The target is a GIY-YIG nuclease family protein from Nevskiaceae, possibly a single domain of it.

Target sequence: MPDSPAPAPWYVYMLECTGDLLYTGVTPDVAQRFEKHRSGRGAAFTRINPPLRVLAALACENRSAALKAEAALKKRRRPAKLAWVRENPWPT

The binder is an antibody Fv with heavy (HC) and light (LC) chains.

Starting design: VH: EVKLVESGGGLVKPGGSLKLSCAASGFNFSEYAMSWVRQTPEKRLEWVATIIDPYNYSYSLDSVKGRFTFFRDNARNTLYLQMSSLRSEDTAMYFCSRYDDITDKSYWGQGTLVTVSS VL: DVLMTQTPLSLPVGLGDQASISCRSSQSLLDDDGNNQLEWYLQKPGQSPKLLIYKNSNRASGVPDRFSGSGSGTDFTLKISRVEAEDLGVYYCFQHVRTYSTFGGGTKLEIK

A model of the two together, with the target as the first chain:
Amino acid sequence: MPDSPAPAPWYVYMLECTGDLLYTGVTPDVAQRFEKHRSGRGAAFTRINPPLRVLAALACENRSAALKAEAALKKRRRPAKLAWVRENPWPT
Amino acid sequence: EVKLVESGGGLVKPGGSLKLSCAASGFNFSEYAMSWVRQTPEKRLEWVATIIDPYNYSYSLDSVKGRFTFFRDNARNTLYLQMSSLRSEDTAMYFCSRYDDITDKSYWGQGTLVTVSS
Amino acid sequence: DVLMTQTPLSLPVGLGDQASISCRSSQSLLDDDGNNQLEWYLQKPGQSPKLLIYKNSNRASGVPDRFSGSGSGTDFTLKISRVEAEDLGVYYCFQHVRTYSTFGGGTKLEIK
Repeated sequence: MPDSPAPAPWYVYMLECTGDLLYTGVTPDVAQRFEKHRSGRGAAFTRINPPLRVLAALACENRSAALKAEAALKKRRRPAKLAWVRENPWPT
Repeated sequence: EVKLVESGGGLVKPGGSLKLSCAASGFNFSEYAMSWVRQTPEKRLEWVATIIDPYNYSYSLDSVKGRFTFFRDNARNTLYLQMSSLRSEDTAMYFCSRYDDITDKSYWGQGTLVTVSS
Repeated sequence: DVLMTQTPLSLPVGLGDQASISCRSSQSLLDDDGNNQLEWYLQKPGQSPKLLIYKNSNRASGVPDRFSGSGSGTDFTLKISRVEAEDLGVYYCFQHVRTYSTFGGGTKLEIK
């Protein structure tokens, strides 16, 4: 048994939004965060370009790892983002 | 140094077939999505396709779907484009590109010319 | 698909003049970080296209500071503050914020 409870994972995730747009974010709870986006309480981008569904998510060790993964994804051009989506479906 | 060299272009009649190759060196080929871009005689650039794994591609131009097959051989560091049912509008210089992941960079080969003419 | 419209199609200039090239997209090119994912390429005669500007306003490595990009959303401009002979060629705008990446039709920069 582990010496302490494993910390709750953080996720880097990607949404499909209207207009064939993508949104990348981090959260400890993908379903809850998606609902915040749908309700207009998530981000300015997803308020303007409403979210349609969660395309992908990847569990990370902690928030810092998820933020690094998010930053790396946001630097990528669209084809690489779509490749990442294919490799990290959610729910699995 | 990143190097991309296209080959396989030539003169072909409408309805014919050609297979283009792109030999890659100077990077870990299997880690990058690769693309085909073509330039028409009128100097218009068209993004043709992106290929992520050996037998799959993310997307391609609607006008080439069903006629062009895209694939890559990671063991040989080579990207391929199999063209069939060629039309005069497919006449272009075909470039391969490592164009997937770094917004401040873009790597292109010199191109290979495909001419579709009676 | 995002339609990318460049004007003018041909731009004759004198050496040392300022040049301005316009690119308009049919849809916004803003990404989820507020960056305009608009690129500019230059293709000199006999060469492959080379990246000049990424994210609308950032110069690629080795690109002189006389090149600058501006604009937002759907309207973008590339400016060359003092045209030199090495700047002649065809300029293309390009977007990759949506699934099907698209180029503008090109603007040929040439001597008067």

The site combines a strand region around Asp20 to Thr24, nearby Phe45, and a helix-loop-helix stretch from Lys74 to Arg86. Numbering is sequential along each chain, and residues without an HC or LC label belong to the target. Nothing here has been made or tested; every structure and outcome is computed. Each trial is compared with the parent sequence, the best design up to that point.

## Trial 1

How do LC aspartate 32 to glutamate and LC histidine 96 to lysine alter the interaction?

Result: The predicted interaction is greatly diminished. LC Asp32, in CDR-L1, lies against Tyr23 and Phe45, hydrogen-bonds to the Thr24 backbone and forms a salt bridge with Lys74. LC His96, in CDR-L3, rests on Arg77. The variant cannot be placed reliably; the longer acid may fit poorly, or the lysine may repel Arg77.

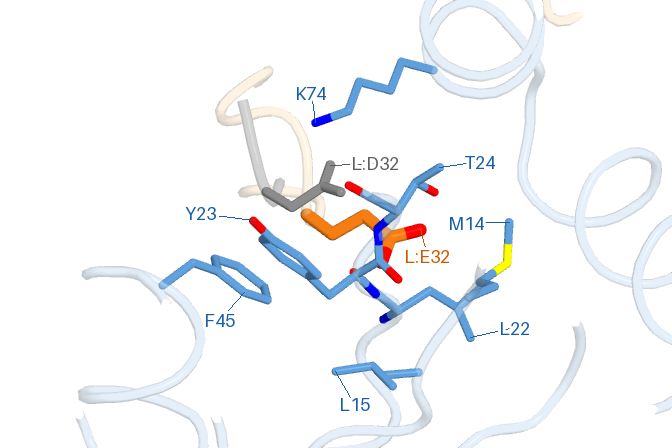
LC aspartate 32 to glutamate, overlaid on the parent pose near Tyr23, Thr24 and Lys74, with the old side chain gray, the new orange and target residues blue. Only one of the repeated predictions is pictured each time, with dashes for its possible hydrogen bonds; the discussion ignores those that don't recur across predictions.

## Trial 2

With HC tyrosine 99 to aspartate and HC isoleucine 102 to arginine, is the binder at least as good as the parent sequence?

Result: No, it is predicted to fall short. In CDR-H3, HC Tyr99 lies against Arg77 and hydrogen-bonds to it, while HC Ile102 grazes it. No dependable pose emerges. Losing the ring or adding positive charge beside Arg77 could each be responsible.

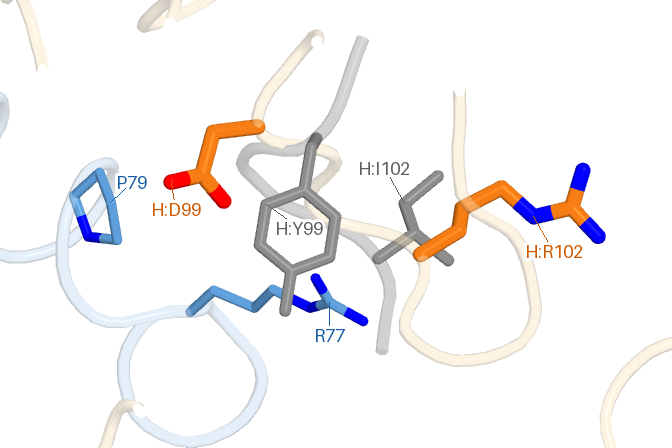
HC tyrosine 99 to aspartate and HC isoleucine 102 to arginine, with Arg77 and Pro79.

## Trial 3

Do HC isoleucine 102 to threonine and LC threonine 99 to serine gain or lose affinity?

Result: Neither; predicted affinity is roughly conserved. HC Thr102 gives up a marginal touch on Arg77. LC Ser99, in CDR-L3, keeps threonine's hydroxyl and still hydrogen-bonds with Asp20 and Arg78, which may explain the tolerance.

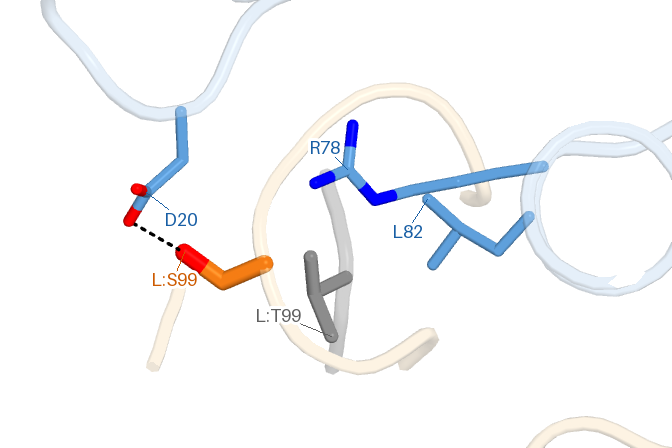
LC threonine 99 to serine, with Asp20 and Arg78.

## Trial 4

What does LC aspartate 32 to lysine do to the interaction?

Result: The modelled interaction is sharply diminished. The salt bridge partner of Lys74 becomes a like charge, and the binder has no convincing pose. Repulsion and extra length probably both count against lysine in this close-fitting spot.

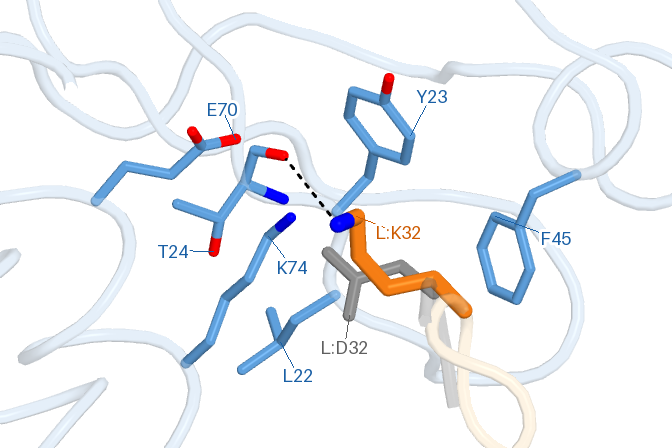
LC aspartate 32 to lysine, with Tyr23, Thr24, Phe45 and Lys74.

## Trial 5

Does a variant with HC alanine 33 to proline and LC serine 101 to glutamate clear the parent's bar?

Result: Yes, it is predicted to surpass it, and both edits are carried forward. Neither old residue has a lasting target contact. HC Pro33, in CDR-H1, now nestles against Pro79 and Ala80, while LC Glu101 brushes Pro79. Added nonpolar contact or favorable charge may outweigh the salt bridges lost from HC Asp101 to Arg76 and LC Asp33 to Lys74.

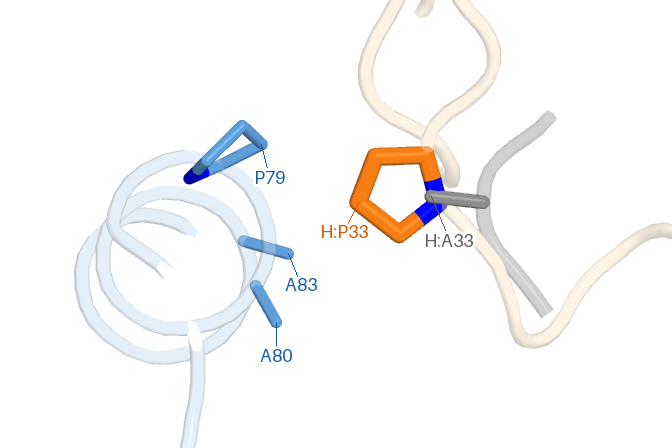
HC alanine 33 to proline, with Pro79, Ala80 and Ala83.

## Trial 6

Is affinity gained or lost with LC aspartate 32 to tryptophan and LC threonine 99 to aspartate?

Result: Predicted affinity drops steeply, and the pose is uncertain. In this parent, LC Asp32 pairs with both Lys74 and Lys81, which tryptophan cannot do. LC Thr99 touches Asp20, so an acid there may add repulsion.

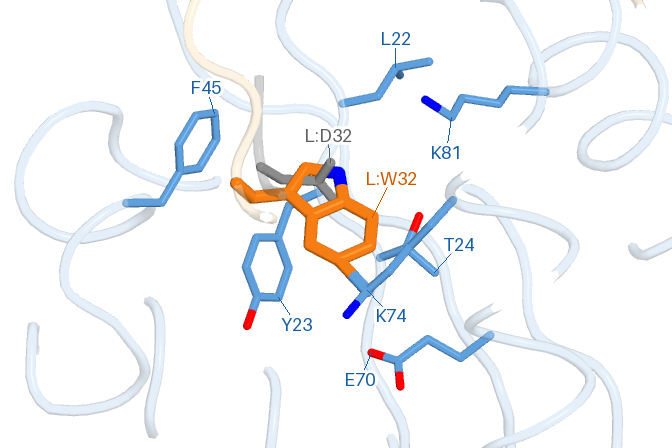
LC aspartate 32 to tryptophan, with Tyr23, Phe45, Lys74 and Lys81.

## Trial 7

How do HC aspartate 101 to threonine and LC arginine 98 to lysine change the interaction?

Result: The computed interaction is much weaker. HC Asp101, in CDR-H3, leans on Arg76 and hydrogen-bonds to the Arg77 backbone; threonine only skims this loop. LC Lys98 preserves arginine's contacts with Gly19 and Leu21. That points toward the lost acid, though the edits are not separated.

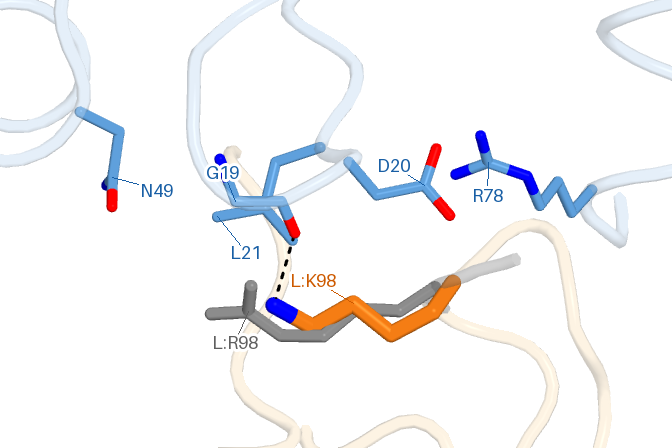
LC arginine 98 to lysine, with Gly19, Asp20 and Leu21.

## Trial 8

Can HC threonine 50 to arginine with HC aspartate 101 to tyrosine keep up with the parent sequence?

Result: No, it is predicted to fall far short. Small HC Thr50, in CDR-H2, sits against Pro79, and HC Asp101 against Arg76. The variant finds no trustworthy pose, perhaps because both replacements are bulky and make the binder more positive opposite a basic surface.

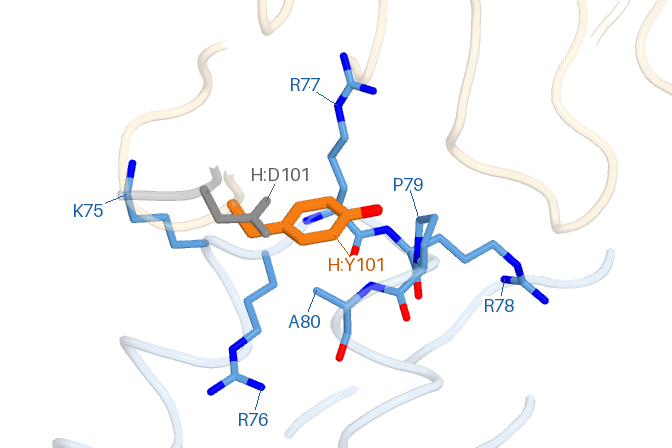
HC aspartate 101 to tyrosine, overlaid on the parent pose near Arg76 and Arg77.

## Trial 9

Does LC histidine 96 to aspartate gain or lose affinity?

Result: It gains predicted affinity and joins the parent sequence. Where histidine merely rests on Arg77, aspartate forms a salt bridge. HC Tyr99 also regains its hydrogen bond to Arg77, and HC Asp101 its salt bridge with Arg76. The added acid seems to complete a network around these arginines.

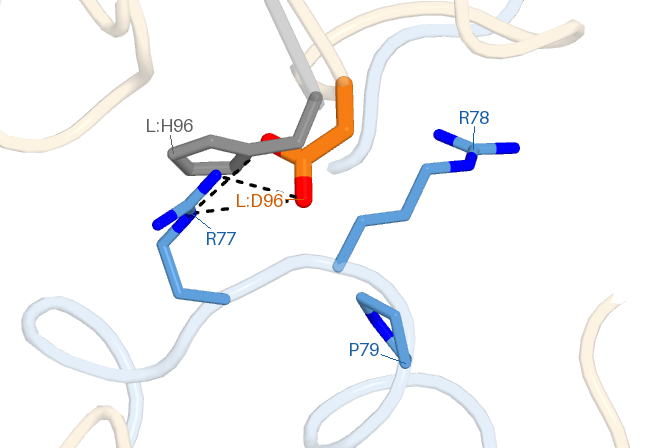
LC histidine 96 to aspartate, with Arg77, Arg78 and Pro79.

## Trial 10

What happens to the interaction with HC tyrosine 99 to glutamate and LC aspartate 32 to tryptophan?

Result: It is greatly diminished in the prediction. HC Glu99 touches Pro79 and abandons Arg77, despite their opposite charges. LC Trp32 still lies against Tyr23 and Phe45 but loses aspartate's hydrogen bonds and both salt bridges. Bulk apparently does not replace those polar links.

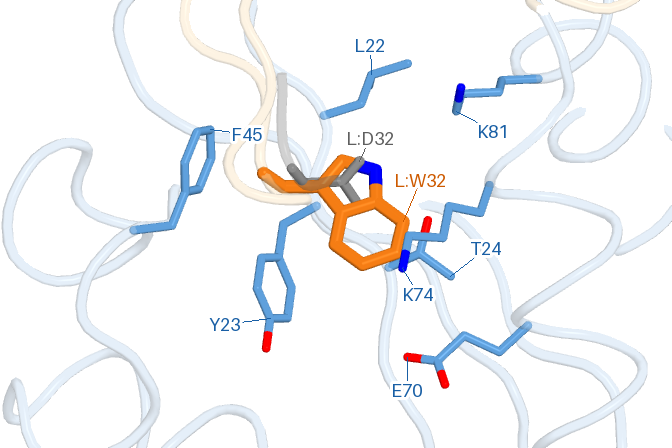
LC aspartate 32 to tryptophan, with Tyr23, Thr24, Phe45 and Lys74.

## Trial 11

Does HC aspartate 101 to glutamate meet the parent's standard?

Result: Yes, it roughly matches it in predicted binding, but is not kept. Glutamate retains contact with Arg76 and the bond to the Arg77 backbone, though not the Arg76 salt bridge. A new bond from LC Lys55 to the Lys75 backbone may compensate.

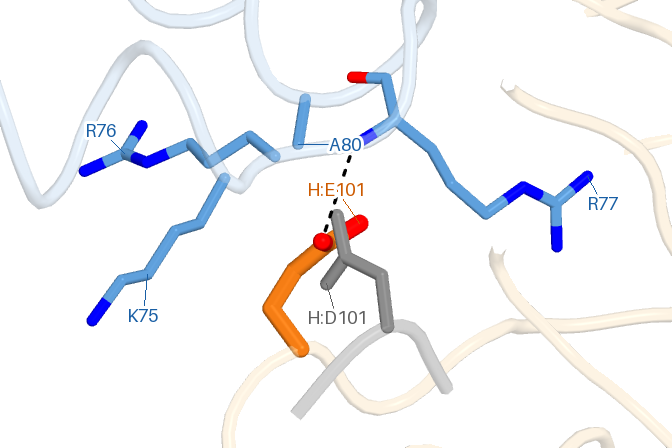
HC aspartate 101 to glutamate, with Arg76, Arg77 and Ala80.

## Trial 12

Does HC tyrosine 99 to phenylalanine raise or lower affinity?

Result: Neither; computed affinity stays about level, and tyrosine remains. Phenylalanine loses the hydrogen bond to Arg77 but still lies against it. The ring, a natural partner for arginine's flat charged group, appears to matter more than the hydroxyl.

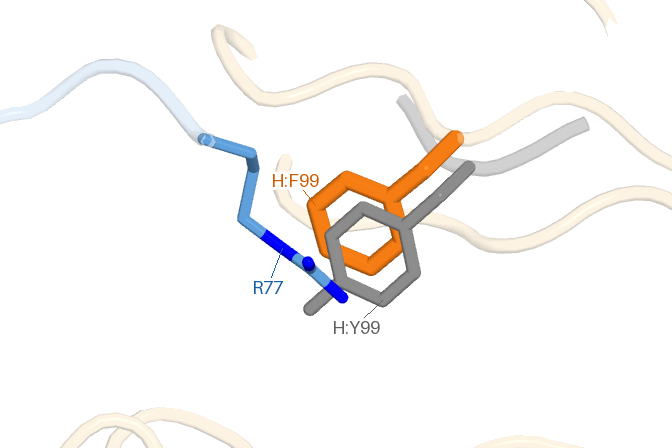
HC tyrosine 99 to phenylalanine, with Arg77.

## Trial 13

How do HC tyrosine 55 to lysine and LC glutamate 39 to glycine affect the interaction?

Result: The predicted interaction is diminished. HC Tyr55, in CDR-H2, only grazes Arg86, whereas LC Glu39, in CDR-L1, forms a salt bridge with Arg77. Neither replacement holds a target contact. The missing bridge is the likelier cause, although the added positive charge may contribute.

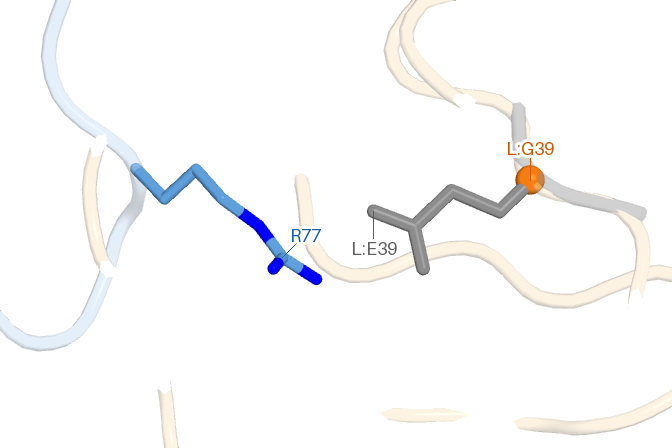
LC glutamate 39 to glycine, with Arg77.

## Trial 14

Is HC tyrosine 59 to leucine at least as good as the parent sequence?

Result: No, its predicted binding falls well short. This CDR-H2 tyrosine rests on Leu82, and leucine makes no sustained contact. Being nonpolar is apparently insufficient without the ring's reach, though one lost contact only partly explains so large a drop.

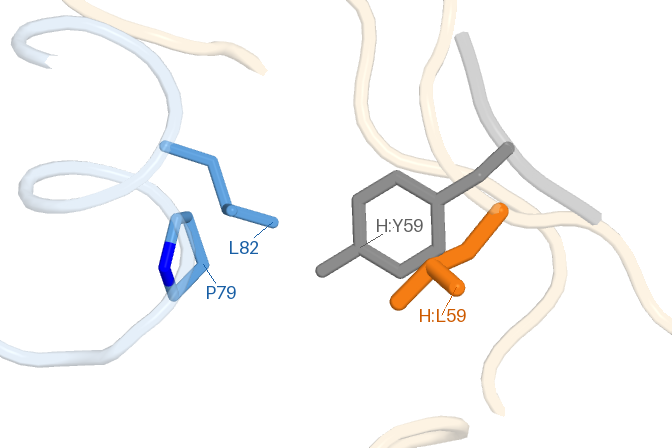
HC tyrosine 59 to leucine, with Pro79 and Leu82.

## Trial 15

Do HC threonine 50 to glutamate and LC phenylalanine 94 to isoleucine add or cost affinity?

Result: They cost much of the predicted affinity, leaving no reliable pose. HC Thr50 touches nonpolar Pro79, where a long charged side chain may fit badly. LC Phe94 has only a glancing contact with Arg77, but may help hold the two antibody chains together.

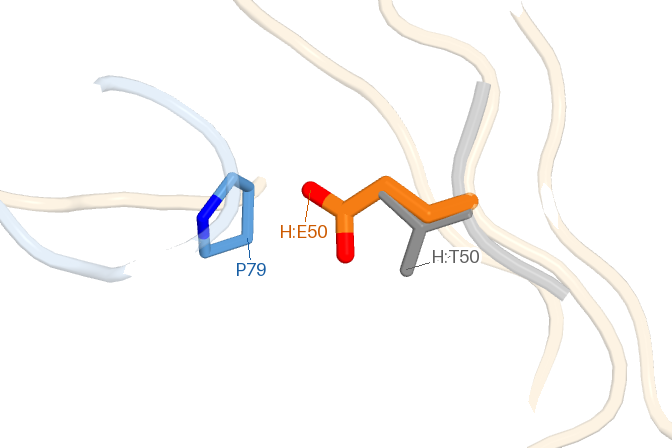
HC threonine 50 to glutamate, overlaid on the parent pose near Pro79.

## Trial 16

How do LC aspartate 32 to tryptophan and LC valine 97 to tryptophan alter the interaction?

Result: The modelled interaction is severely diminished, with no settled pose. The acid serving Lys74 and Lys81 is removed again. LC Val97 touches Leu21 and bonds to Arg78 through its backbone, an arrangement a large ring could disturb.

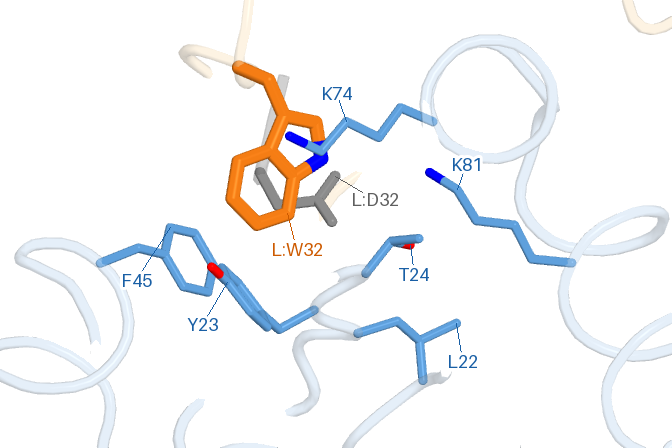
LC aspartate 32 to tryptophan, with Phe45, Lys74 and Lys81.

## Trial 17

Do HC tyrosine 55 to glutamate and LC threonine 99 to serine reach the parent's level?

Result: Yes, they are predicted to exceed it, and both are kept. LC Ser99 retains threonine's contacts with Asp20 and Arg78, while HC Glu55 loses a faint touch on Arg86. The contacts do not explain the gain; longer-range attraction to the basic site is one possibility.

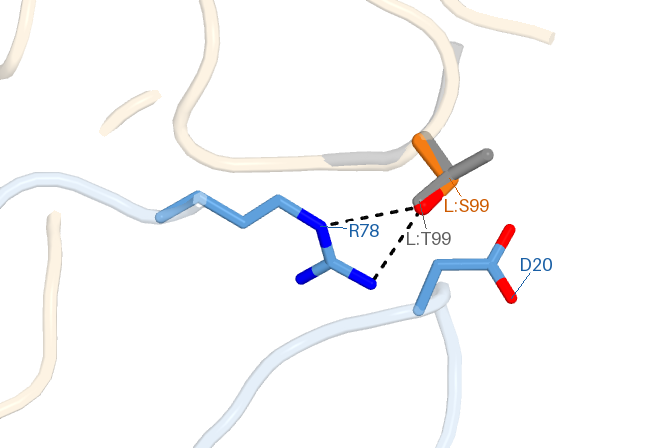
LC threonine 99 to serine, with Asp20 and Arg78.

## Trial 18

Does HC isoleucine 52 to arginine gain or lose affinity?

Result: It loses predicted affinity heavily and cannot be positioned with confidence. In CDR-H2, isoleucine covers Leu82 and Ala83. Arginine probably suits this nonpolar helix face poorly, especially with Arg86 nearby.

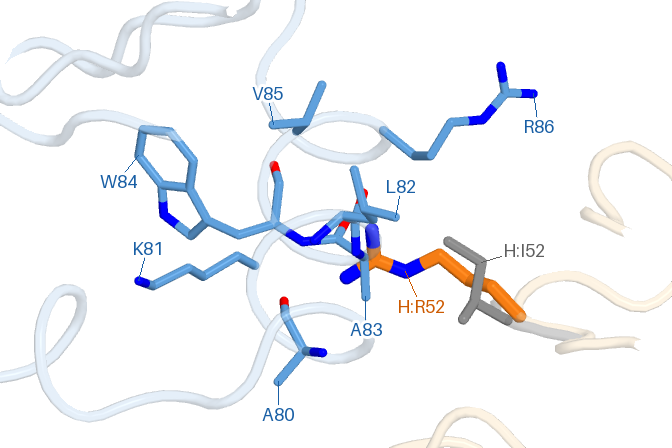
HC isoleucine 52 to arginine, overlaid on the parent pose near Leu82, Ala83 and Arg86.

## The final design

The best design comes from trial 17 and is predicted to bind far better than the start, with a confidently modelled interface. It carries HC Pro33, HC Glu55, LC Asp96, LC Ser99 and LC Glu101.

Final design: VH: EVKLVESGGGLVKPGGSLKLSCAASGFNFSEYPMSWVRQTPEKRLEWVATIIDPENYSYSLDSVKGRFTFFRDNARNTLYLQMSSLRSEDTAMYFCSRYDDITDKSYWGQGTLVTVSS VL: DVLMTQTPLSLPVGLGDQASISCRSSQSLLDDDGNNQLEWYLQKPGQSPKLLIYKNSNRASGVPDRFSGSGSGTDFTLKISRVEAEDLGVYYCFQDVRSYETFGGGTKLEIK

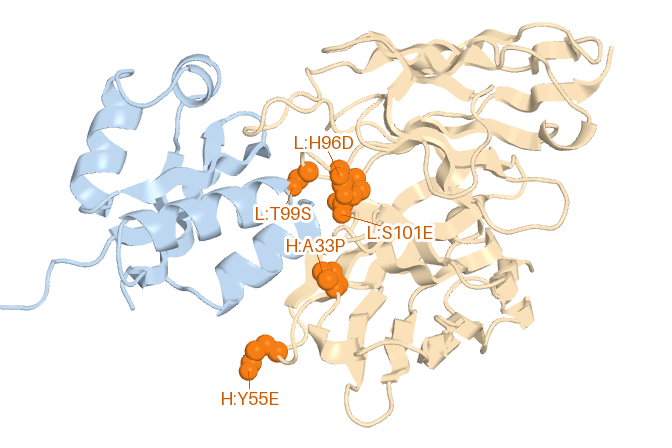
The final complex, target pale blue and binder pale orange, with side chains changed from the start as orange spheres.

## What this target wants

The predictions favor well-placed acids facing the basic residues: LC Asp32 at Lys74 and Lys81, LC Glu39 and LC Asp96 at Arg77, and aspartate or glutamate at HC 101 beside Arg76. Arg77 also favors an aromatic ring at HC 99.

On the helix from Pro79 to Ala83, the favored designs use compact HC Pro33 and HC Thr50, nonpolar HC Ile52 and aromatic HC Tyr59. Near Asp20 and Arg78, either small hydroxyl side chain serves at LC 99.

The predictions argue against replacing LC Asp32, shrinking HC Tyr59 to leucine, or adding positive charge at LC 32 or HC 52. Acids are not welcome everywhere: variants with one at HC 50, HC 99 or LC 99 all fare worse, although each also carries a second edit.